# A helical minibinder against a bacterial cupin, substitution by substitution

The starting design is a 65-residue, three-helix minibinder that lays its second helix across a cupin from Alphaproteobacteria.

Target sequence: MTAEDIIAALALQPHPEGGWYRETFNSRPDGETRGAMTAIYFLLKKGETSHWHRVTDADEVWSWIAGGALAFSRVPPLQDEDDKPEVEQLTIGMNLAAGEVPQLTVNAGHWQTASARDDFVLVTCVTSPGFIFDSFELAPQDFQPGFIF

Starting binder: GETLYEKLLKLNPSEEYLWGIFYVYIQRVILEEAGGKPSLVSKEEIKRRIFENWDELVEEWEANQ

Modelled complex:
């Protein structure tokens, strides 16, 4: 089954951060702007990237479903110029012997990026409180969090 | 008049999807206009540009599908 077959079968649509998604759950009550939780399918084709971004006020869980390994980086926001943030690099996938993890979390306000290098990768992303784009921030194009010592 | 917040509550599911597309697109435009300085990017300005240009944004998006 190809990435394109999955996109069609799951009715995924382009995501503004990169990749393909569909919201499958949102606990938002009628008349409210935000619920307690949202869940999406998220897919990156081989060579695609979810660009550096953050969700300012919600925690997020990434869970592997299918495909290859997903290269993932996360980093806390700097509090001042002298901060030396720890950039954490992980691989989301099922090769546990190689240190891949099938699930990881990203805390509110932490920057994140993900790349599917060798194959497509299908995950779920669950966000609590529920995701709203008002909380989504793109990093500048020249963002370099790994140089901060 | 109706506030931007009240308008957001009335979006149907297709409009909610497009809102997300446009929010990130307009955020990128404003960030570039601001020389890459996130402190100069206003969420209120993002929302205002989306609502004021909604029909044009939808037309452009549909043309590129």
């Amino acid at each position: 089954m190809t990435a394109e077959d999955i996109i069609a079968a799951l009715a995924l649509q382009p995501h503004p951060e990169g990749g393909w998604y569909r919201e499958t759950f949102n606990s938002r009550p009628d008349g409210e702007t935000r619920g307690a939780m949202t869940a999406i399918y998220f897919l990156l084709k081989k060579g695609e990237t979810s660009h550096w971004h953050r969700v300012t006020d919600a925690d997020e869980v990434w869970s592997w479903i299918a495909g290859g390994a997903l290269a993932f980086s996360r980093v806390p926001p700097l509090q001042d110029e002298d901060d030396k943030p720890e950039v954490e690099q992980l691989t989301i996938g099922m090769n546990l012997a190689a240190g891949e993890v099938p699930q990881l979390t990203v805390n509110a306000g932490h920057w994140q990026t993900a790349s599917a290098r060798d194959d497509f990768v299908l995950v779920t992303c669950v966000t609590s409180p529920g995701f709203i784009f008002d909380s989504f921030e793109l990093a500048p194009q020249d963002f370099q969090p790994g140089f901060i010592f | 008049g109706e506030t931007l917040y009240e308008k957001l509550l009335k979006l149907n599911p297709s409009e909610e999807y497009l809102w997300g597309i446009f929010y990130v697109y307009i955020q990128r435009v404003i960030l570039e206009e601001a020389g890459g300085k996130p402190s100069l990017v206003s969420k209120e300005e993002i929302k205002r540009r989306i609502f004021e240009n909604w029909d044009e944004l939808v037309e452009e998006w549909e043309a590129n599908q």

At one end of helix 2, binder Tyr17 rests on target Gln13 and Tyr21. Further along, binder Ile21, Tyr23, Val24 and Arg28 cover a nonpolar patch formed by target Pro16, Phe133, Phe136 and Leu138, and binder Gln27 hydrogen-bonds to the backbone of a target strand. Around this helix, helix 1 touches target Thr33, a loop meets target Pro140, and lysines on helix 3 reach target Asp134.

All structures and outcomes here are computed rather than measured, so real binding may differ.

## Y17I and L31F

Both substitutions lie in helix 2. Tyr17 contacts target Gln13 and Tyr21 and hydrogen-bonds to the Pro14 backbone, while Leu31 grazes target Leu138, Ala139 and Pro140.

Put simply, the pair is predicted to make the binder stick far less tightly. No reliable pose emerges. Isoleucine has neither a ring nor a hydroxyl, which is a plausible cause, though Phe31 may contribute. The starting design remains the current lead.

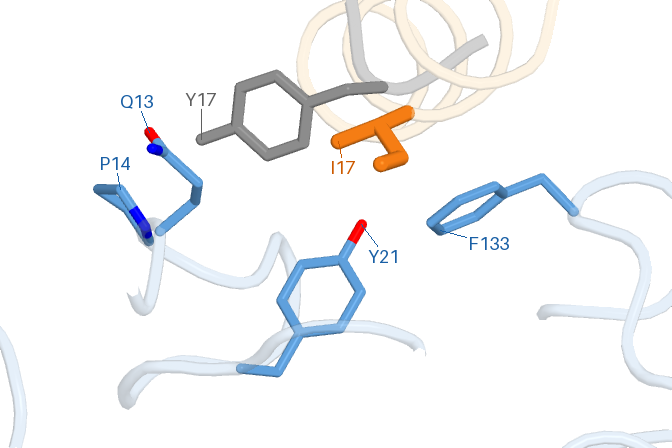
Y17I, with the old side chain gray, the new one orange, and target Gln13, Pro14, Tyr21 and Phe133 blue. Throughout, dashed lines are the polar contacts of just the one model drawn; the text follows the consensus of the predictions, so the two can differ.

## P38I and V58T

Pro38, in a binder loop, lies against target Pro140; Val58, in helix 3, has no consistent contact with the target.

Introduced together, these substitutions give an improved predicted affinity. Ile38 keeps target Pro140, adds packing against Trp111 and makes a backbone hydrogen bond to Glu81, while Thr58 stays off the interface. Replacing proline frees a backbone NH and extends the nonpolar reach, a likely benefit, although neither change is tested alone. Both are carried forward in the current lead.

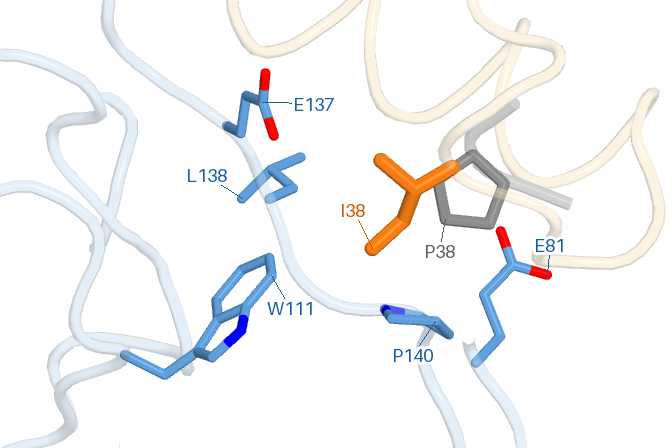
P38I beside target Glu81, Trp111, Glu137, Leu138 and Pro140.

## I21V and V24L

In the middle of helix 2, Ile21 leans on target Pro16, and Val24 sits among target Pro16, Phe133, Phe136 and Leu138.

Introducing the pair sharply decreases the computed affinity, so the current lead stands. Val21 only brushes Pro16, and Leu24 loses Leu138 while keeping its other neighbors. Both changes look conservative, which suggests that this patch is sensitive to shape as well as hydrophobicity.

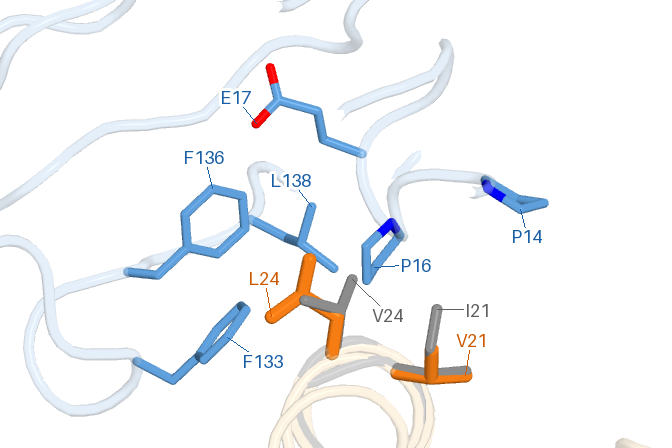
I21V and V24L against target Pro16, Phe133, Phe136 and Leu138.

## Y17I and G20E

This variant replaces Tyr17, the partner of target Gln13, Pro14 and Tyr21, along with Gly20, which lies a turn away and skims target Pro16 and Phe133.

The bottom line is much poorer predicted binding, and neither change is kept. The binder cannot be placed with confidence. Besides giving up the tyrosine, it probably pushes a carboxylate against a nonpolar surface, but the two effects cannot be separated.

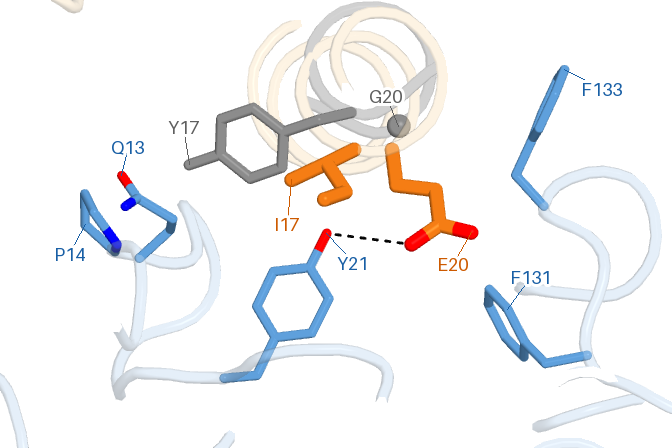
Y17I and G20E near target Gln13, Pro14, Tyr21, Phe131 and Phe133.

## R28D and L31S

Toward the end of helix 2, binder Arg28 lies along target Leu138, and Leu31 now contacts target Leu138 and Pro140.

For this variant, the modelled affinity declines steeply, leaving the current lead in place. There is no dependable pose to inspect. My inference is that short, polar aspartate and serine cannot cover Leu138 as leucine and the long stem of arginine do.

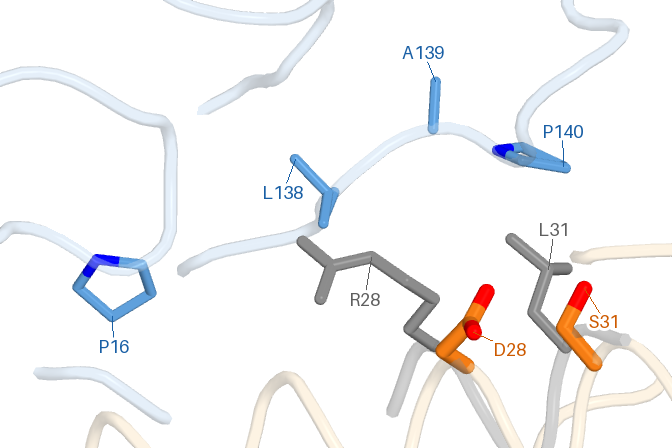
R28D and L31S with target Pro16, Leu138, Ala139 and Pro140.

## Q27V

Gln27, on helix 2, hydrogen-bonds to the backbone of target Phe136 and Leu138 and rests against Glu137 and Leu138.

Valine here is expected to make the binder hold on far less tightly, and it is set aside. The bound position becomes uncertain. An exposed strand backbone offers polar groups that suit a glutamine amide, and a valine side chain cannot pair with them, which likely explains the loss.

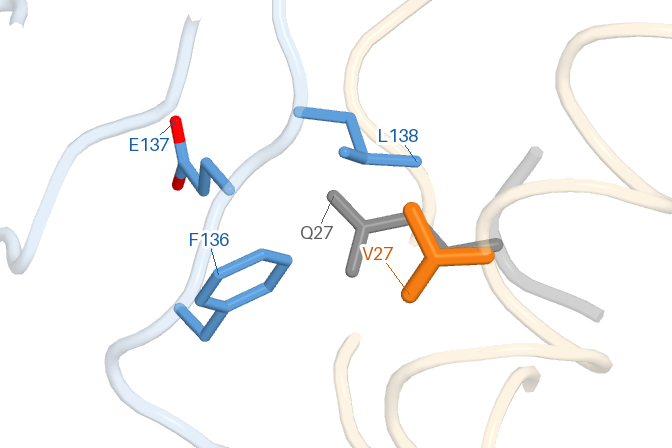
Q27V laid onto the earlier design's pose, beside target Phe136, Glu137 and Leu138.

## W19Y

In the current lead, Trp19, early in helix 2, touches target Phe133.

Placed in the binder, W19Y gives a better computed affinity and joins the current lead. Tyr19 trades the Phe133 contact for a hydrogen bond to target Asp134, whose carboxylate is a natural partner for a phenolic hydroxyl. Binder Leu9 also gains contact with target Gly31, Glu32 and Thr33, so part of the benefit may come from helix 1 settling against that loop.

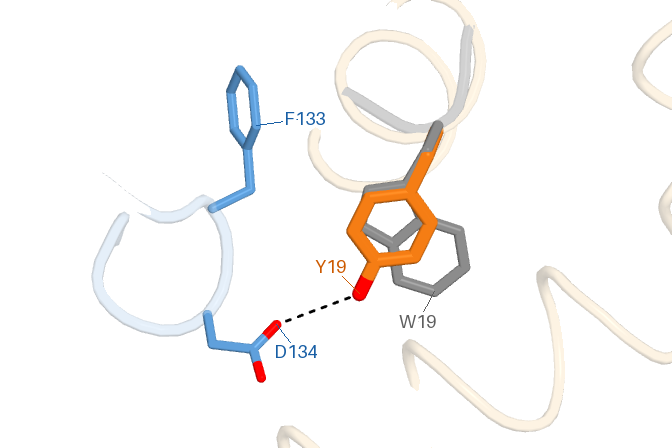
W19Y next to target Phe133 and Asp134.

## T3S

Thr3 sits in the binder's N-terminal loop and makes no lasting contact with the target.

Introducing serine leaves the predicted affinity essentially unchanged. Ser3 is also clear of the target, and although binder Leu9 loses target Gly31, that contact appears to matter little. The current lead keeps threonine.

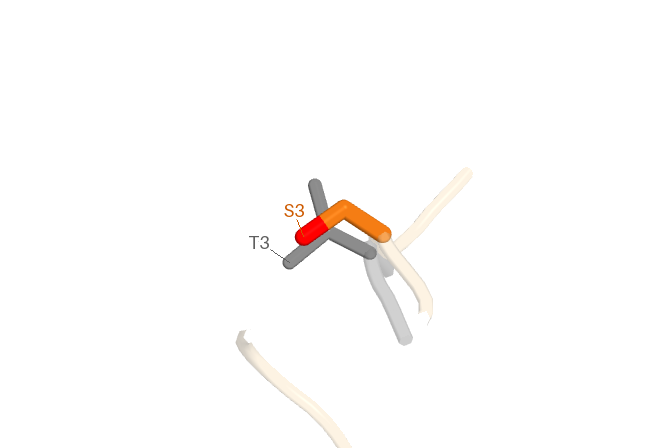
T3S, with no target residue close enough to be drawn.

## G20N and I21Y

These neighbors on helix 2 both face target Pro16. Ile21 presses on it, while Gly20 just grazes it and target Phe133.

The upshot is poorer modelled binding, and the pair is dropped. Asn20 now contacts Phe133 and Tyr21 retains Pro16, but binder Leu9 lets go of target Gly31, Glu32 and Thr33. Added bulk beneath helix 2 may shift the binder enough to loosen helix 1.

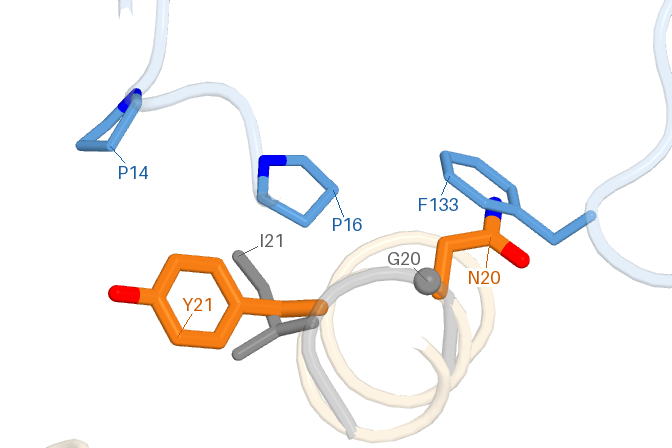
G20N and I21Y facing target Pro14, Pro16 and Phe133.

## E16M

Glu16, near the start of helix 2, forms a salt bridge with the target's Arg28.

For the E16M variant, the predicted affinity holds about steady. Met16 gives up the salt bridge and finds no stable partner in its place. The ion pair seems to contribute little, as is common when water competes for charges at an interface rim. The current lead retains Glu16.

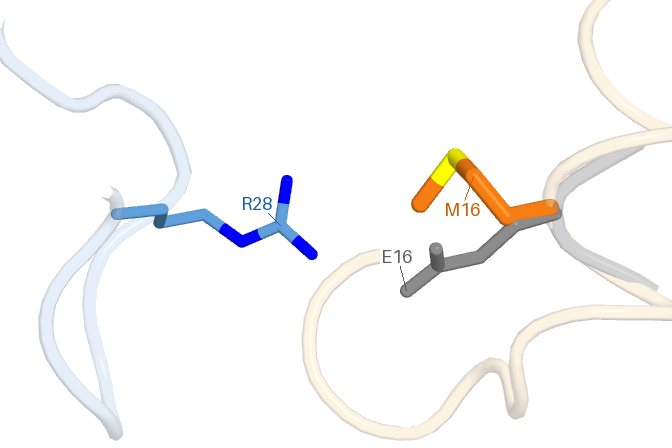
E16M opposite the target's Arg28.

## Y17I and K47A

Tyr17 holds helix 2 against target Gln13, Pro14 and Tyr21. Lys47, on helix 3, lies against target Asp134 and forms a salt bridge with it.

Put simply, changing both is predicted to loosen the binder's grip greatly, so the current lead stays. No trustworthy pose results. Every variant containing Y17I fares this way, which points to the tyrosine, but none isolates it, and losing the salt bridge could also be costly.

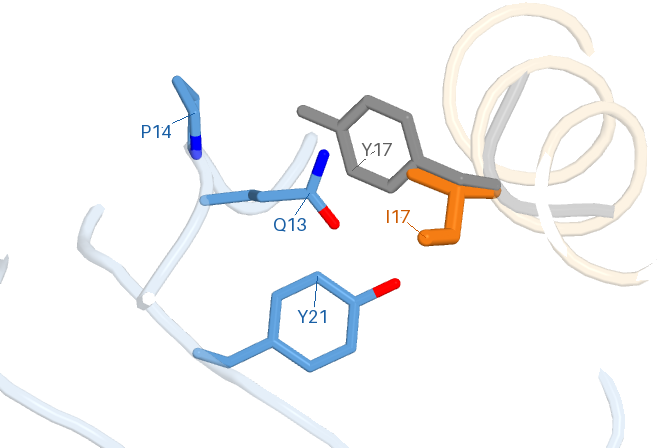
Y17I laid onto the earlier design's pose, near target Gln13, Pro14 and Tyr21.

## R28F

Here binder Arg28, which covers target Leu138 from helix 2, is replaced on its own.

Introduced into the binder, R28F gives a severely compromised computed affinity and is not retained. Phe28 contacts target Gln141 instead of Leu138. A ring might seem a good match for leucine, but the flexible arginine stem apparently fits this spot better; its charge may matter too.

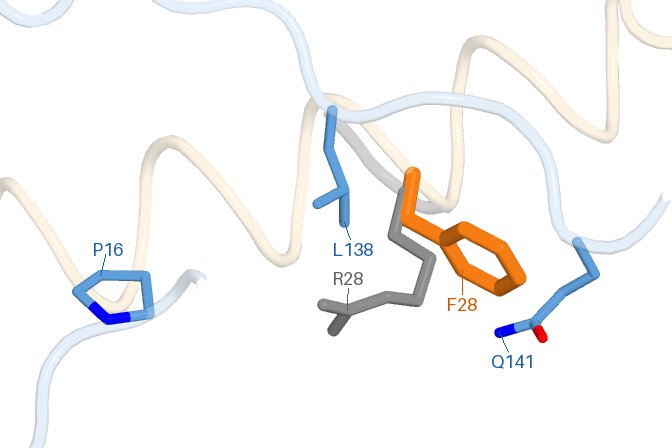
R28F among target Pro16, Leu138 and Gln141.

## V24I

In the current lead, Val24 nestles against target Pro16, Phe133 and Phe136, at the center of the helix 2 face.

Introducing isoleucine decreases the expected affinity, so valine stays. Ile24 keeps those neighbors and even adds target Leu138, so the contacts alone do not explain the result. Together with the earlier leucine variant, it suggests that there is little room for an extra carbon.

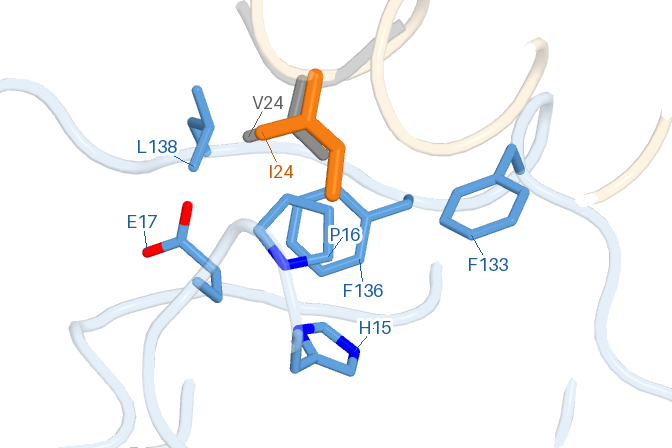
V24I surrounded by target Pro16, Phe133, Phe136 and Leu138.

## L9H and Q27G

Leu9, in helix 1, rests on target Gly31, Glu32 and Thr33. Gln27 contacts target Glu137 and hydrogen-bonds to the backbone on either side of it.

The bottom line on this pair is far weaker predicted binding, and the current lead is unchanged. His9 only skims Glu32 and Thr33, and Gly27 has no persistent contact. Given Q27V, losing the amide could be enough, though histidine may add to the cost.

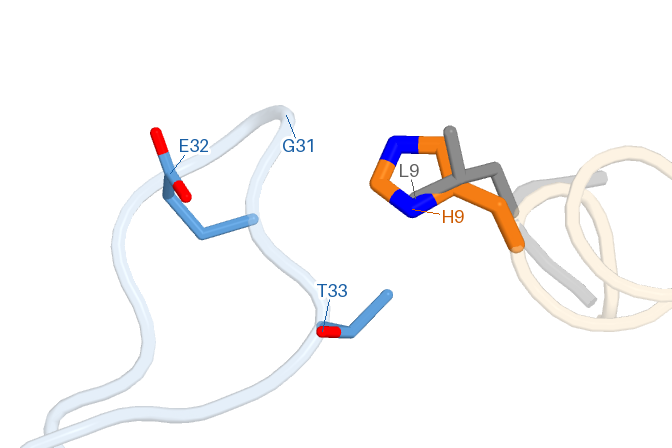
L9H alongside target Gly31, Glu32 and Thr33.

## R28W and K43Y

Binder Arg28 lies on target Leu138, while Lys43, on helix 3, leans on target Asp134 and hydrogen-bonds to its backbone.

For this variant, the computed affinity falls sharply, and neither substitution is kept. The complex has no well-defined pose. Both sites exchange a flexible, positively charged side chain for a bulky ring, and R28F already suggests that position 28 takes such a change badly.

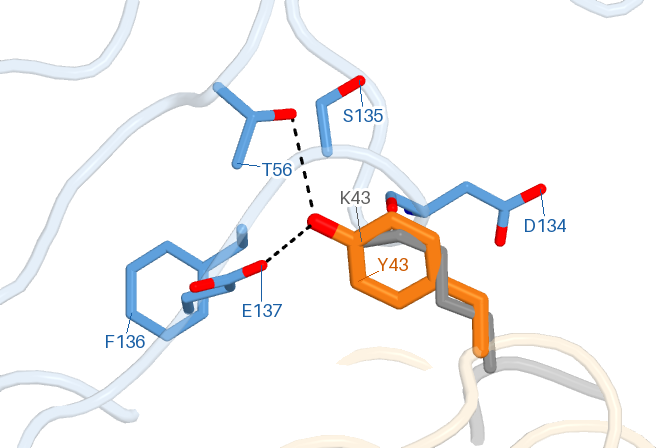
K43Y near target Thr56, Asp134, Ser135, Phe136 and Glu137.

## L8H and W61Y

Neither Leu8, in helix 1, nor Trp61, in helix 3, touches the target consistently.

Together, the substitutions are predicted to make the binder stick more tightly, and both enter the current lead. His8 reaches target Thr33, while Tyr61 remains off the interface. Binder Tyr23 also gains a hydrogen bond to the target Asp134 backbone, and binder Val24 regains target Leu138. Histidine may suit the small polar threonine, but either change could be subtly reseating the helices.

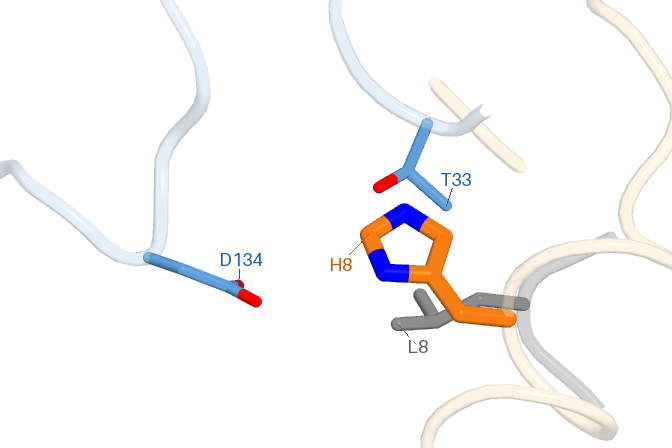
L8H with target Thr33 and Asp134.

## G20A and I21M

Back on helix 2, Gly20 lightly touches target Pro16 and Phe133, and Ile21 sits on that proline.

Introduced into the binder, this pair gives a reduced modelled affinity and is left out. Ala20 contacts Phe133 and Met21 keeps Pro16, but binder Tyr17 loses target Tyr21. Even a methyl group at position 20 may prop the helix away from the surface, although methionine could also be responsible.

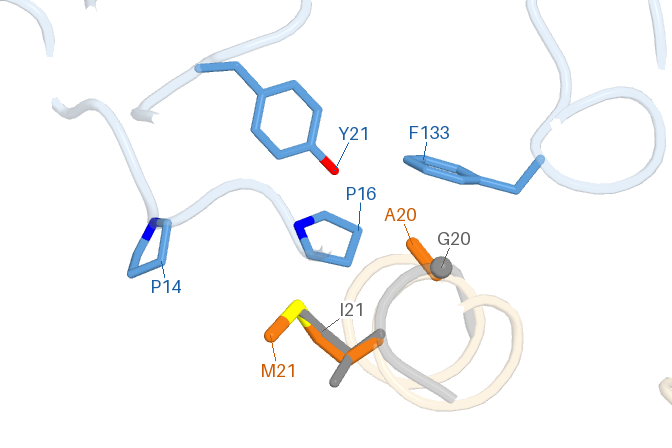
G20A and I21M beside target Pro14, Pro16, Tyr21 and Phe133.

## K43Y

Lys43, which contacts target Asp134 and hydrogen-bonds to its backbone, is now replaced alone.

Introducing tyrosine greatly decreases the predicted affinity, so the current lead keeps lysine. The binder has no reliable placement, even with its Arg28 intact. Lysine probably suits this site because it can reach a backbone carbonyl while bringing positive charge to an acidic residue.

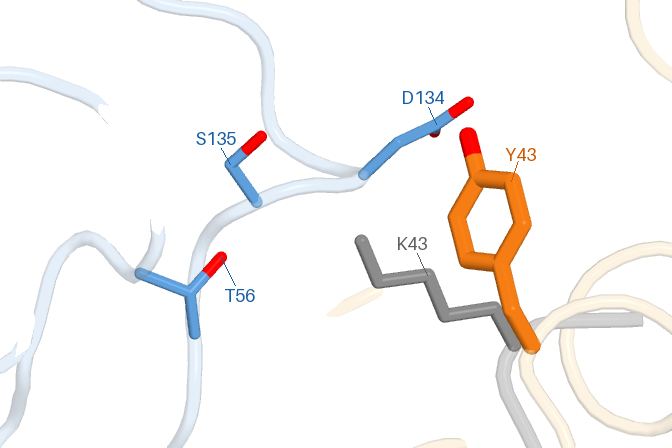
K43Y laid onto the earlier design's pose, by target Thr56, Asp134 and Ser135.

## Y5F and G20K

Tyr5, in helix 1, rests on target Thr33, and Gly20 passes close to target Pro16 and Phe133.

The net result is much poorer expected binding, and the pair is not adopted. No convincing pose is found. I suspect the long, charged lysine, since every variant that replaces Gly20 loses ground, but the missing Tyr5 hydroxyl cannot be ruled out.

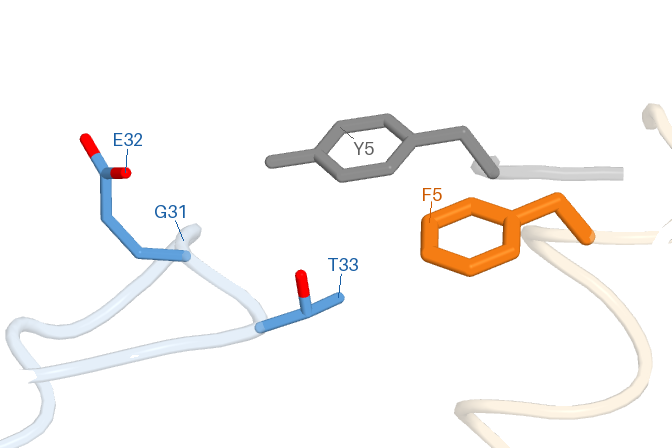
Y5F laid onto the earlier design's pose, next to target Gly31, Glu32 and Thr33.

## The design with L8H, W19Y, P38I, V58T and W61Y

The best design overall carries these five substitutions. It is predicted to bind far better than the starting design, and its interface is modelled with confidence.

Final binder: GETLYEKHLKLNPSEEYLYGIFYVYIQRVILEEAGGKISLVSKEEIKRRIFENWDELTEEYEANQ

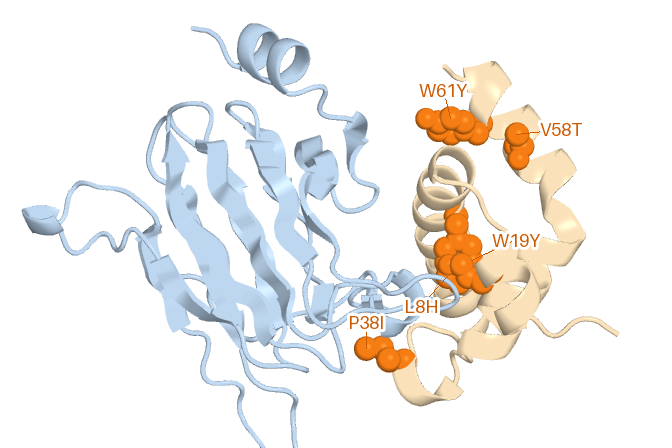
The whole final complex, with the target pale blue, the binder pale orange and the side chains that differ from the start shown as orange spheres.

## What this target wants from a binder

The predictions favor a helix that fits closely over target Pro16, Phe133, Phe136 and Leu138, with hydrogen bonds to the nearby backbone. The firmest evidence comes from single substitutions in the binder. These support a compact valine at 24, a glutamine amide at 27 to pair with the target strand, a flexible arginine at 28 over target Leu138, and a lysine at 43 and a tyrosine at 19 to engage target Asp134.

Paired substitutions more tentatively favor binder Tyr17 for its ring and hydroxyl, Gly20 for close approach, Ile21 over target Pro16, and Ile38 against target Trp111 and Pro140. In the final model, binder Tyr23 and Lys47 also gather around target Asp134, while binder Tyr5, His8 and Leu9 cover the loop at target Thr33. Binder positions 3 and 16 tolerate the changes tried.

The predictions argue against adding bulk at binder positions 20 and 24, putting rings at 28 or 43, and removing the hydrogen-bonding groups at 17 and 27. They favor preserving the snug center of helix 2 and adding contacts around its edges.